Substitutions in a minibinder against a DUF2795 domain-containing protein

The target is a DUF2795 domain-containing protein from Amycolatopsis.

Target sequence: MNDHAVGWRIEAFRESDELVEWYSDLPPGTSHHVLERVLGVDDMSMPEGYPVTAEQVRAVLDYFDVPEGAAGPLDDARFAYFVAAFADTRTTKPASGPSSGGQTPP

Starting minibinder sequence: GYYEVTALLQDKDGNPVTDLSDIDIFFGDPDIPVTAEAVDPEKGRYRFTIDSKYVTSPEDLLLVINDPNVLVLRVKFRRQ

All structures and binding outcomes described here are computational predictions, and none has been tested experimentally.

The first candidate, D60I+L62F, is predicted to impair binding relative to the starting design. Both substitutions lie in a binder loop, where L62 rests against target V6, P47, A85, F86 and A87. F62 loses A87, and binder P58 parts from target P47, while I60 gives up only a marginal contact with the target's N-terminus. A rigid ring may fit this hydrophobic patch less well than leucine, although the two effects cannot be separated. The starting design remains the running best.

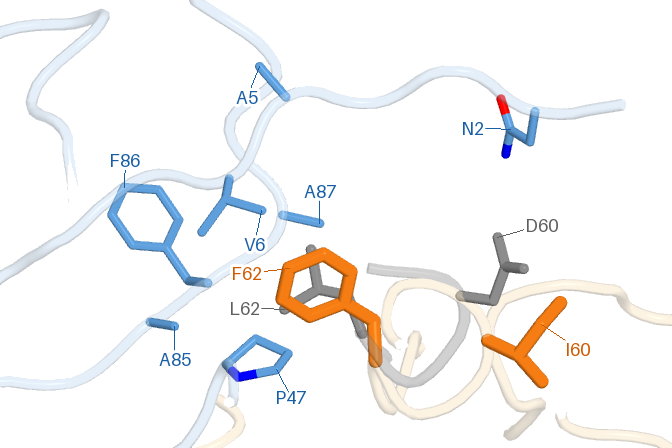
L62F and D60I near target N2, V6, P47 and A85 to A87, with old side chains in gray, new ones in orange and target residues in blue. The close-ups each come from a single predicted structure, whose polar contacts are dashed; the description keeps to bonds found in a majority of the models.

V75P is predicted to improve binding and becomes the running best. This loop position retains its backbone-to-backbone hydrogen bond with target G49, and proline adds packing against target E48. Because its ring restricts the backbone, proline may also hold the loop in a shape suited to that bond.

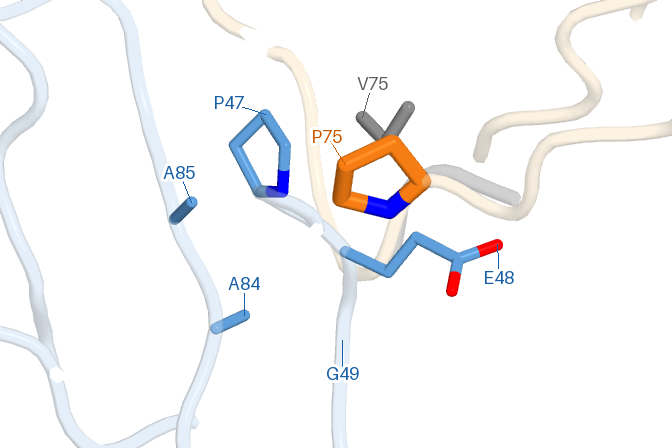
V75P beside target P47, E48, G49, A84 and A85.

Adding P58M leaves predicted binding about the same, and the substitution is not kept. Proline and methionine both lie against target M46 and P47 from this loop, so the longer hydrophobic side chain finds no new partner, although binder E59 gains contact with target V6.

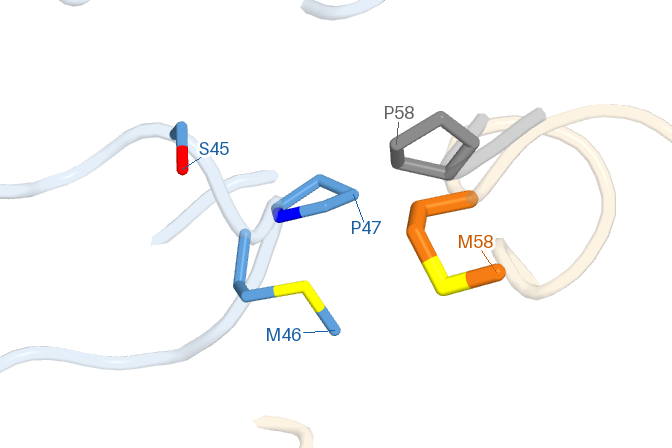
P58M beside target S45, M46 and P47.

With L71Q, predicted binding is essentially unchanged from the running best. Glutamine preserves this strand position's packing with target Y23 and adds a hydrogen bond to target R9. Elsewhere, binder L8 reaches target L19, and target E18 trades a salt bridge with binder K43 for a backbone hydrogen bond with binder R74. The new polar bonds may do little more than repay the cost of displacing water. L71 is retained.

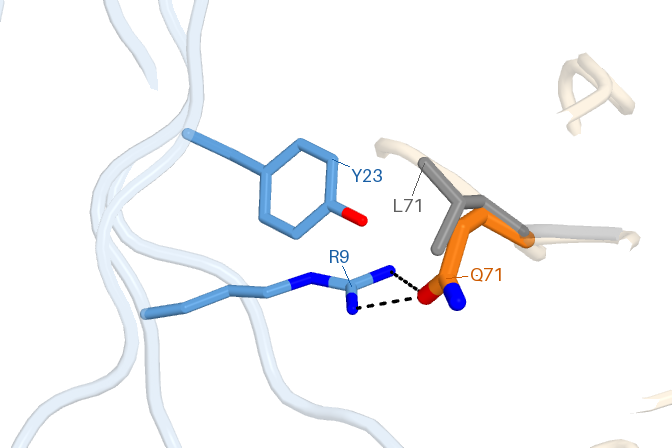
L71Q with target R9 and Y23.

R45K is predicted to have little effect on binding and is set aside. Neither side chain makes a lasting contact with the target from this strand, and the exchange conserves the positive charge.

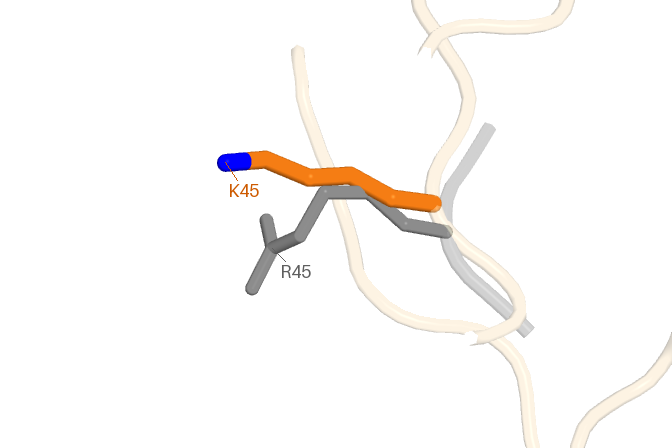
R45K, with no target residue near enough to be shown.

The candidate E59N is predicted to bind about as well as the running best, which stays in place. Glutamate in this loop only grazes target N2, H4, V6 and P47, whereas the shorter, neutral asparagine settles against V6. The negative charge therefore appears dispensable.

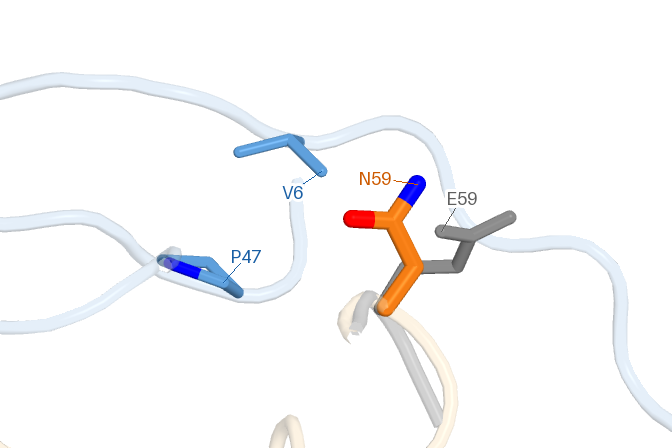
E59N beside target V6 and P47.

Combining P58M+F77Y yields no appreciable change in predicted binding. M58 again contacts target M46 and P47. At strand position 77, tyrosine keeps the phenylalanine's packing with target M46, P47 and E48 and its backbone hydrogen bond to E48, and adds a hydrogen bond to the P47 backbone. Binder E59 gains target V6, while binder L62 loses target A85. Since P58M alone is also neutral, the extra hydroxyl seems to offer no net benefit. Neither substitution is carried forward.

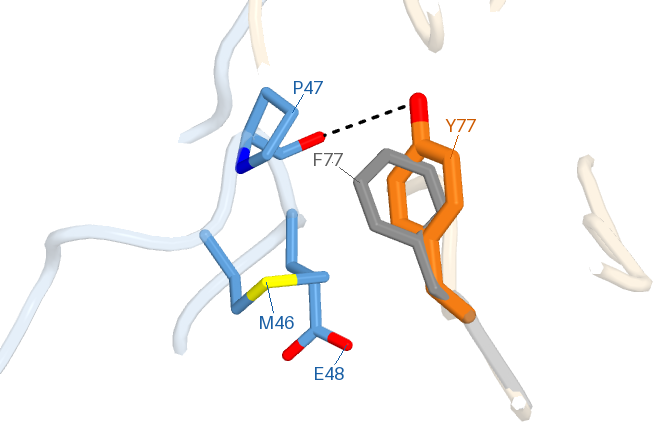
F77Y with target M46, P47 and E48.

R74Q is predicted neither to improve nor to impair binding, so R74 stays. Both loop residues lean on target F13 and F82 and hydrogen bond through their backbone to target E11. The methylene groups of either side chain can cover aromatic rings, which suggests that a long, flexible stem matters more here than charge. Binder Q10 also gains a hydrogen bond to the backbone of target E18.

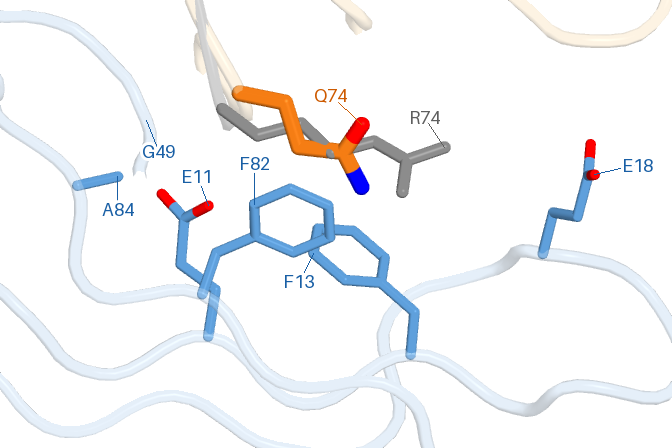
R74Q among target E11, F13, E18 and F82.

L62G+L63H is predicted to impair binding and is discarded. Without a side chain, G62 only skims the patch around target V6, P47, F86 and A87 that leucine covers. H63, replacing a leucine in faint contact with target A87, packs with target H4 and hydrogen bonds to its backbone. Binder P58 loses target P47, and binder D60 loses a hydrogen bond to target N2. Lost hydrophobic burial at position 62 is a plausible cause, though L63H may contribute.

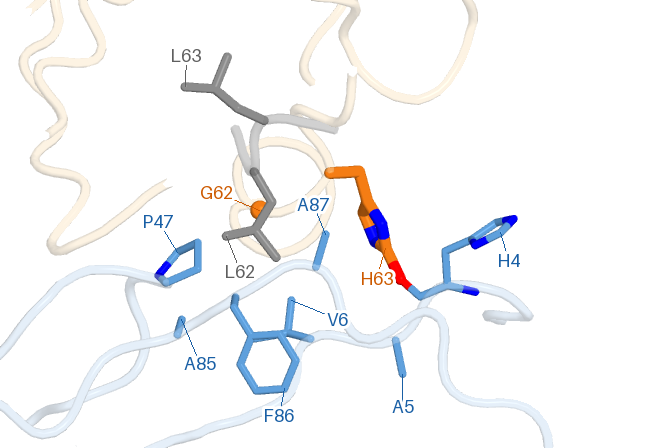
L62G and L63H near target H4, V6, P47 and A85 to A87.

For D29H, the prediction is essentially unaltered binding. The loop aspartate brushes target N2, and histidine instead rests on target M1. Chain ends are often mobile, which may explain why this contact adds so little. The running best still carries V75P alone.

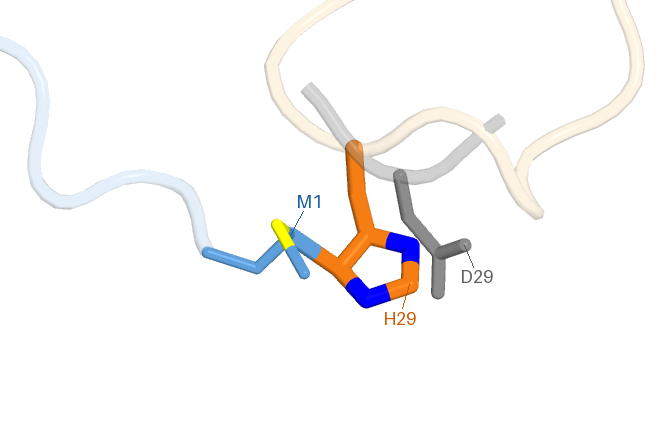
D29H beside target M1.

The pair L73I+R74I is predicted to impair binding severely and is not retained. On the strand, I73 still meets target E11, F13 and V20. I74, however, loses the backbone hydrogen bond to target E11 and the packing with target F13 and F82, leaving a glancing contact with target G49. Binder K43, D60 and L62 also lose contacts, while L8 and E59 gain some. Adjacent beta-branched side chains may distort this segment. The contacts point mainly to position 74, but neither substitution is tested alone.

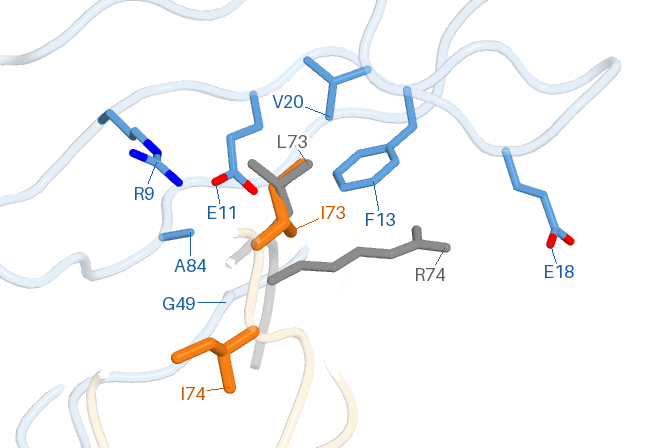
L73I and R74I among target E11, F13, V20 and G49.

Binding is predicted to improve with D60N+V64Q, and both loop substitutions join V75P in the running best. Where valine only packs against target H4, glutamine also hydrogen bonds to it and extends to target A87. N60 gives up the aspartate's hydrogen bond to target N2. Elsewhere, the backbone of binder E59 bonds to target H4, binder L8 reaches target L19, and binder R74 bonds to the backbone of target E18 as that residue's salt bridge with binder K43 disappears. A longer, polar side chain plausibly suits the target histidine, but the gain can be assigned only to the pair.

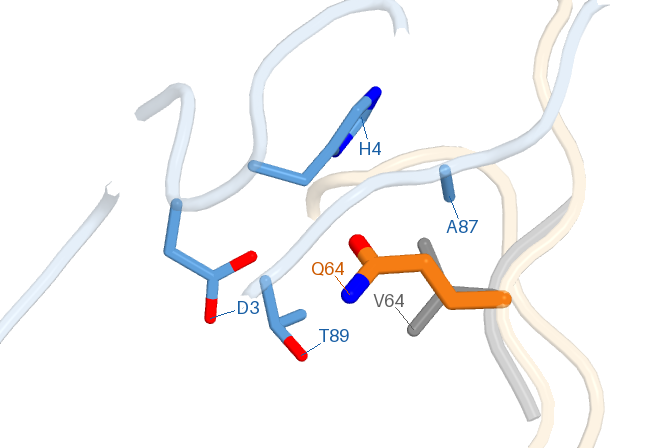
V64Q with target D3, H4, A87 and T89.

On this background, F77I is predicted to improve binding and is carried forward. Isoleucine keeps the packing with target M46, P47 and E48 and the backbone hydrogen bond to E48, while binder P58 loses target P47 and binder E59 loses its bond to target H4. These contacts do not explain the gain. Isoleucine's preference for strands, or a closer fit of the smaller side chain, may be responsible.

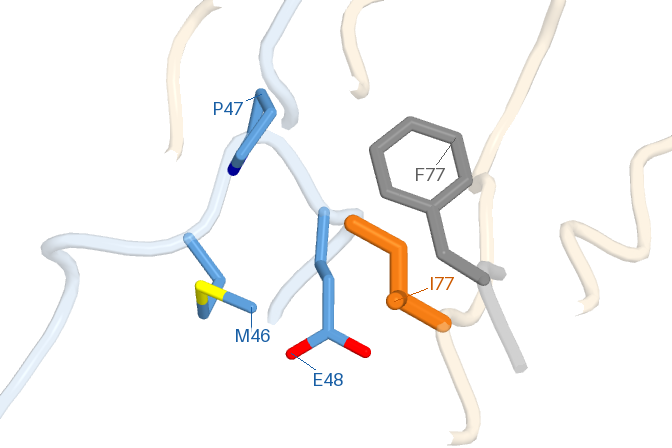
F77I with target M46, P47 and E48.

V72Q+R74Y is predicted to impair binding greatly, leaving the running best unchanged. Strand residue Q72 keeps the backbone hydrogen bond to target R9, and Y74 keeps the one to target E11 along with packing against target F13 and F82. The arginine's bond to the target E18 backbone is lost, as is the contact of binder L8 with target L19. Such modest changes hardly account for so large an effect. A bulky ring at 74 or the removal of a strand-favoring valine at 72 could be at fault.

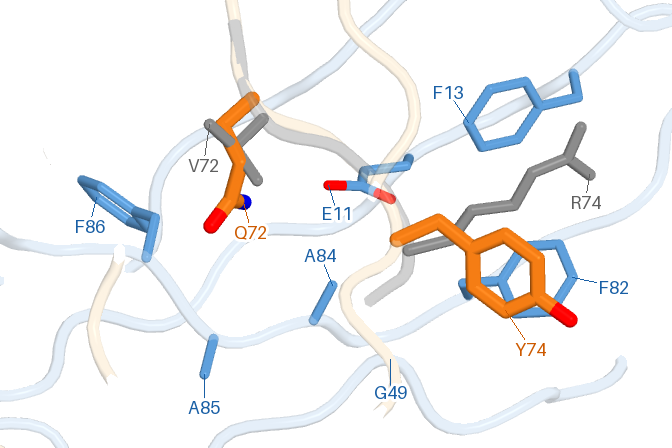
R74Y and V72Q near target E11, F13, G49 and F82.

Introducing L73R is predicted to impair binding, and leucine is kept. Arginine maintains contact with target E11, F13 and V20, reaches target Y23 and forms a salt bridge with E11, but it also brings its positive charge close to target R9. Binder L8 and Q10 both lose target L19, and Q10 loses its hydrogen bond to the target V20 backbone. Repulsion and the disturbed neighboring contacts probably outweigh the salt bridge.

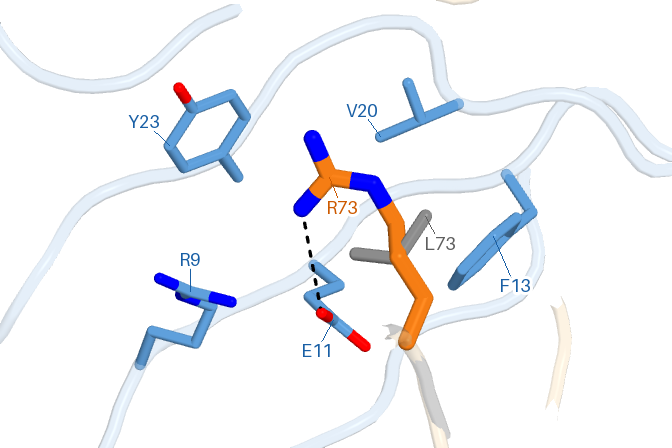
L73R among target R9, E11, F13, V20 and Y23.

The candidate D13H+L73K is predicted to impair binding sharply and is dropped. Binder loop position 13 has no stable target contact before or after. K73 still touches target E11 and F13 but loses V20, and the binder shifts on the target. Binder L8 leaves target F13 and L19, and binder Q10 loses its bond to target V20. Together with L73R, this suggests that the largely hydrophobic site tolerates a positive charge poorly, although an effect of D13H cannot be excluded.

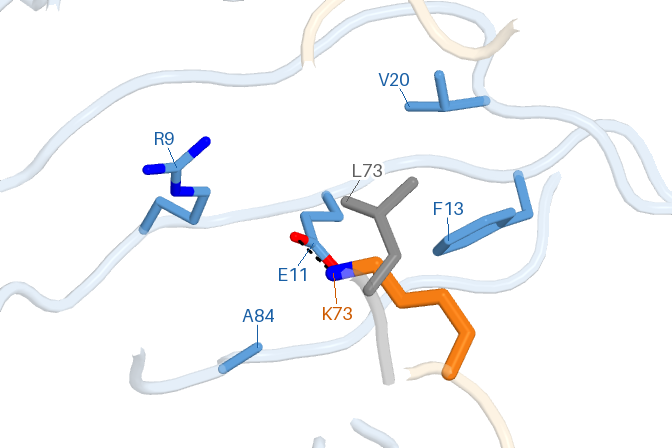
L73K among target R9, E11, F13, V20 and A84.

The best design overall is D60N+V64Q+V75P+F77I. Its interface is modelled with confidence, and together these substitutions are predicted to improve binding greatly over the starting design.

Final minibinder sequence: GYYEVTALLQDKDGNPVTDLSDIDIFFGDPDIPVTAEAVDPEKGRYRFTIDSKYVTSPENLLLQINDPNVLVLRPKIRRQ

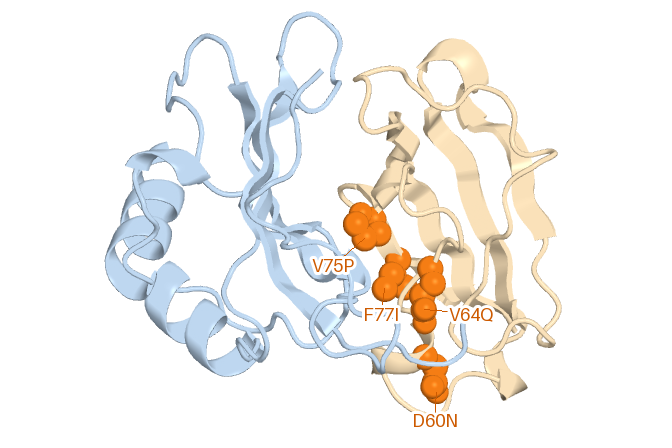
The final complex, with the target in pale blue, the binder in pale orange and the side chains that differ from the start as orange spheres.

For this target, the predictions favor a binder whose backbone at positions 72, 74, 75 and 77 hydrogen bonds to target R9, E11, G49 and E48, respectively, with hydrophobic packing alongside. The preferred side chains are leucine at 73 against target F13 and V20, a flexible arginine or glutamine at 74 over target F13 and F82, proline at 75, and isoleucine rather than an aromatic residue at 77 against target M46 to E48. Leucine at 62 covers target V6 and A85 to A87, and glutamine at 64, favored in combination with N60, engages target H4. Binder L8 and Q10 extend the interface over target L19 and V20.

The predictions disfavor a positive charge at binder position 73. On the evidence of paired substitutions only, they also disfavor glycine or phenylalanine at 62 and isoleucine or tyrosine at 74. The single substitutions examined at 29, 45, 58, 59 and 71 make little difference, and an added hydrogen bond or salt bridge does not by itself ensure better predicted binding.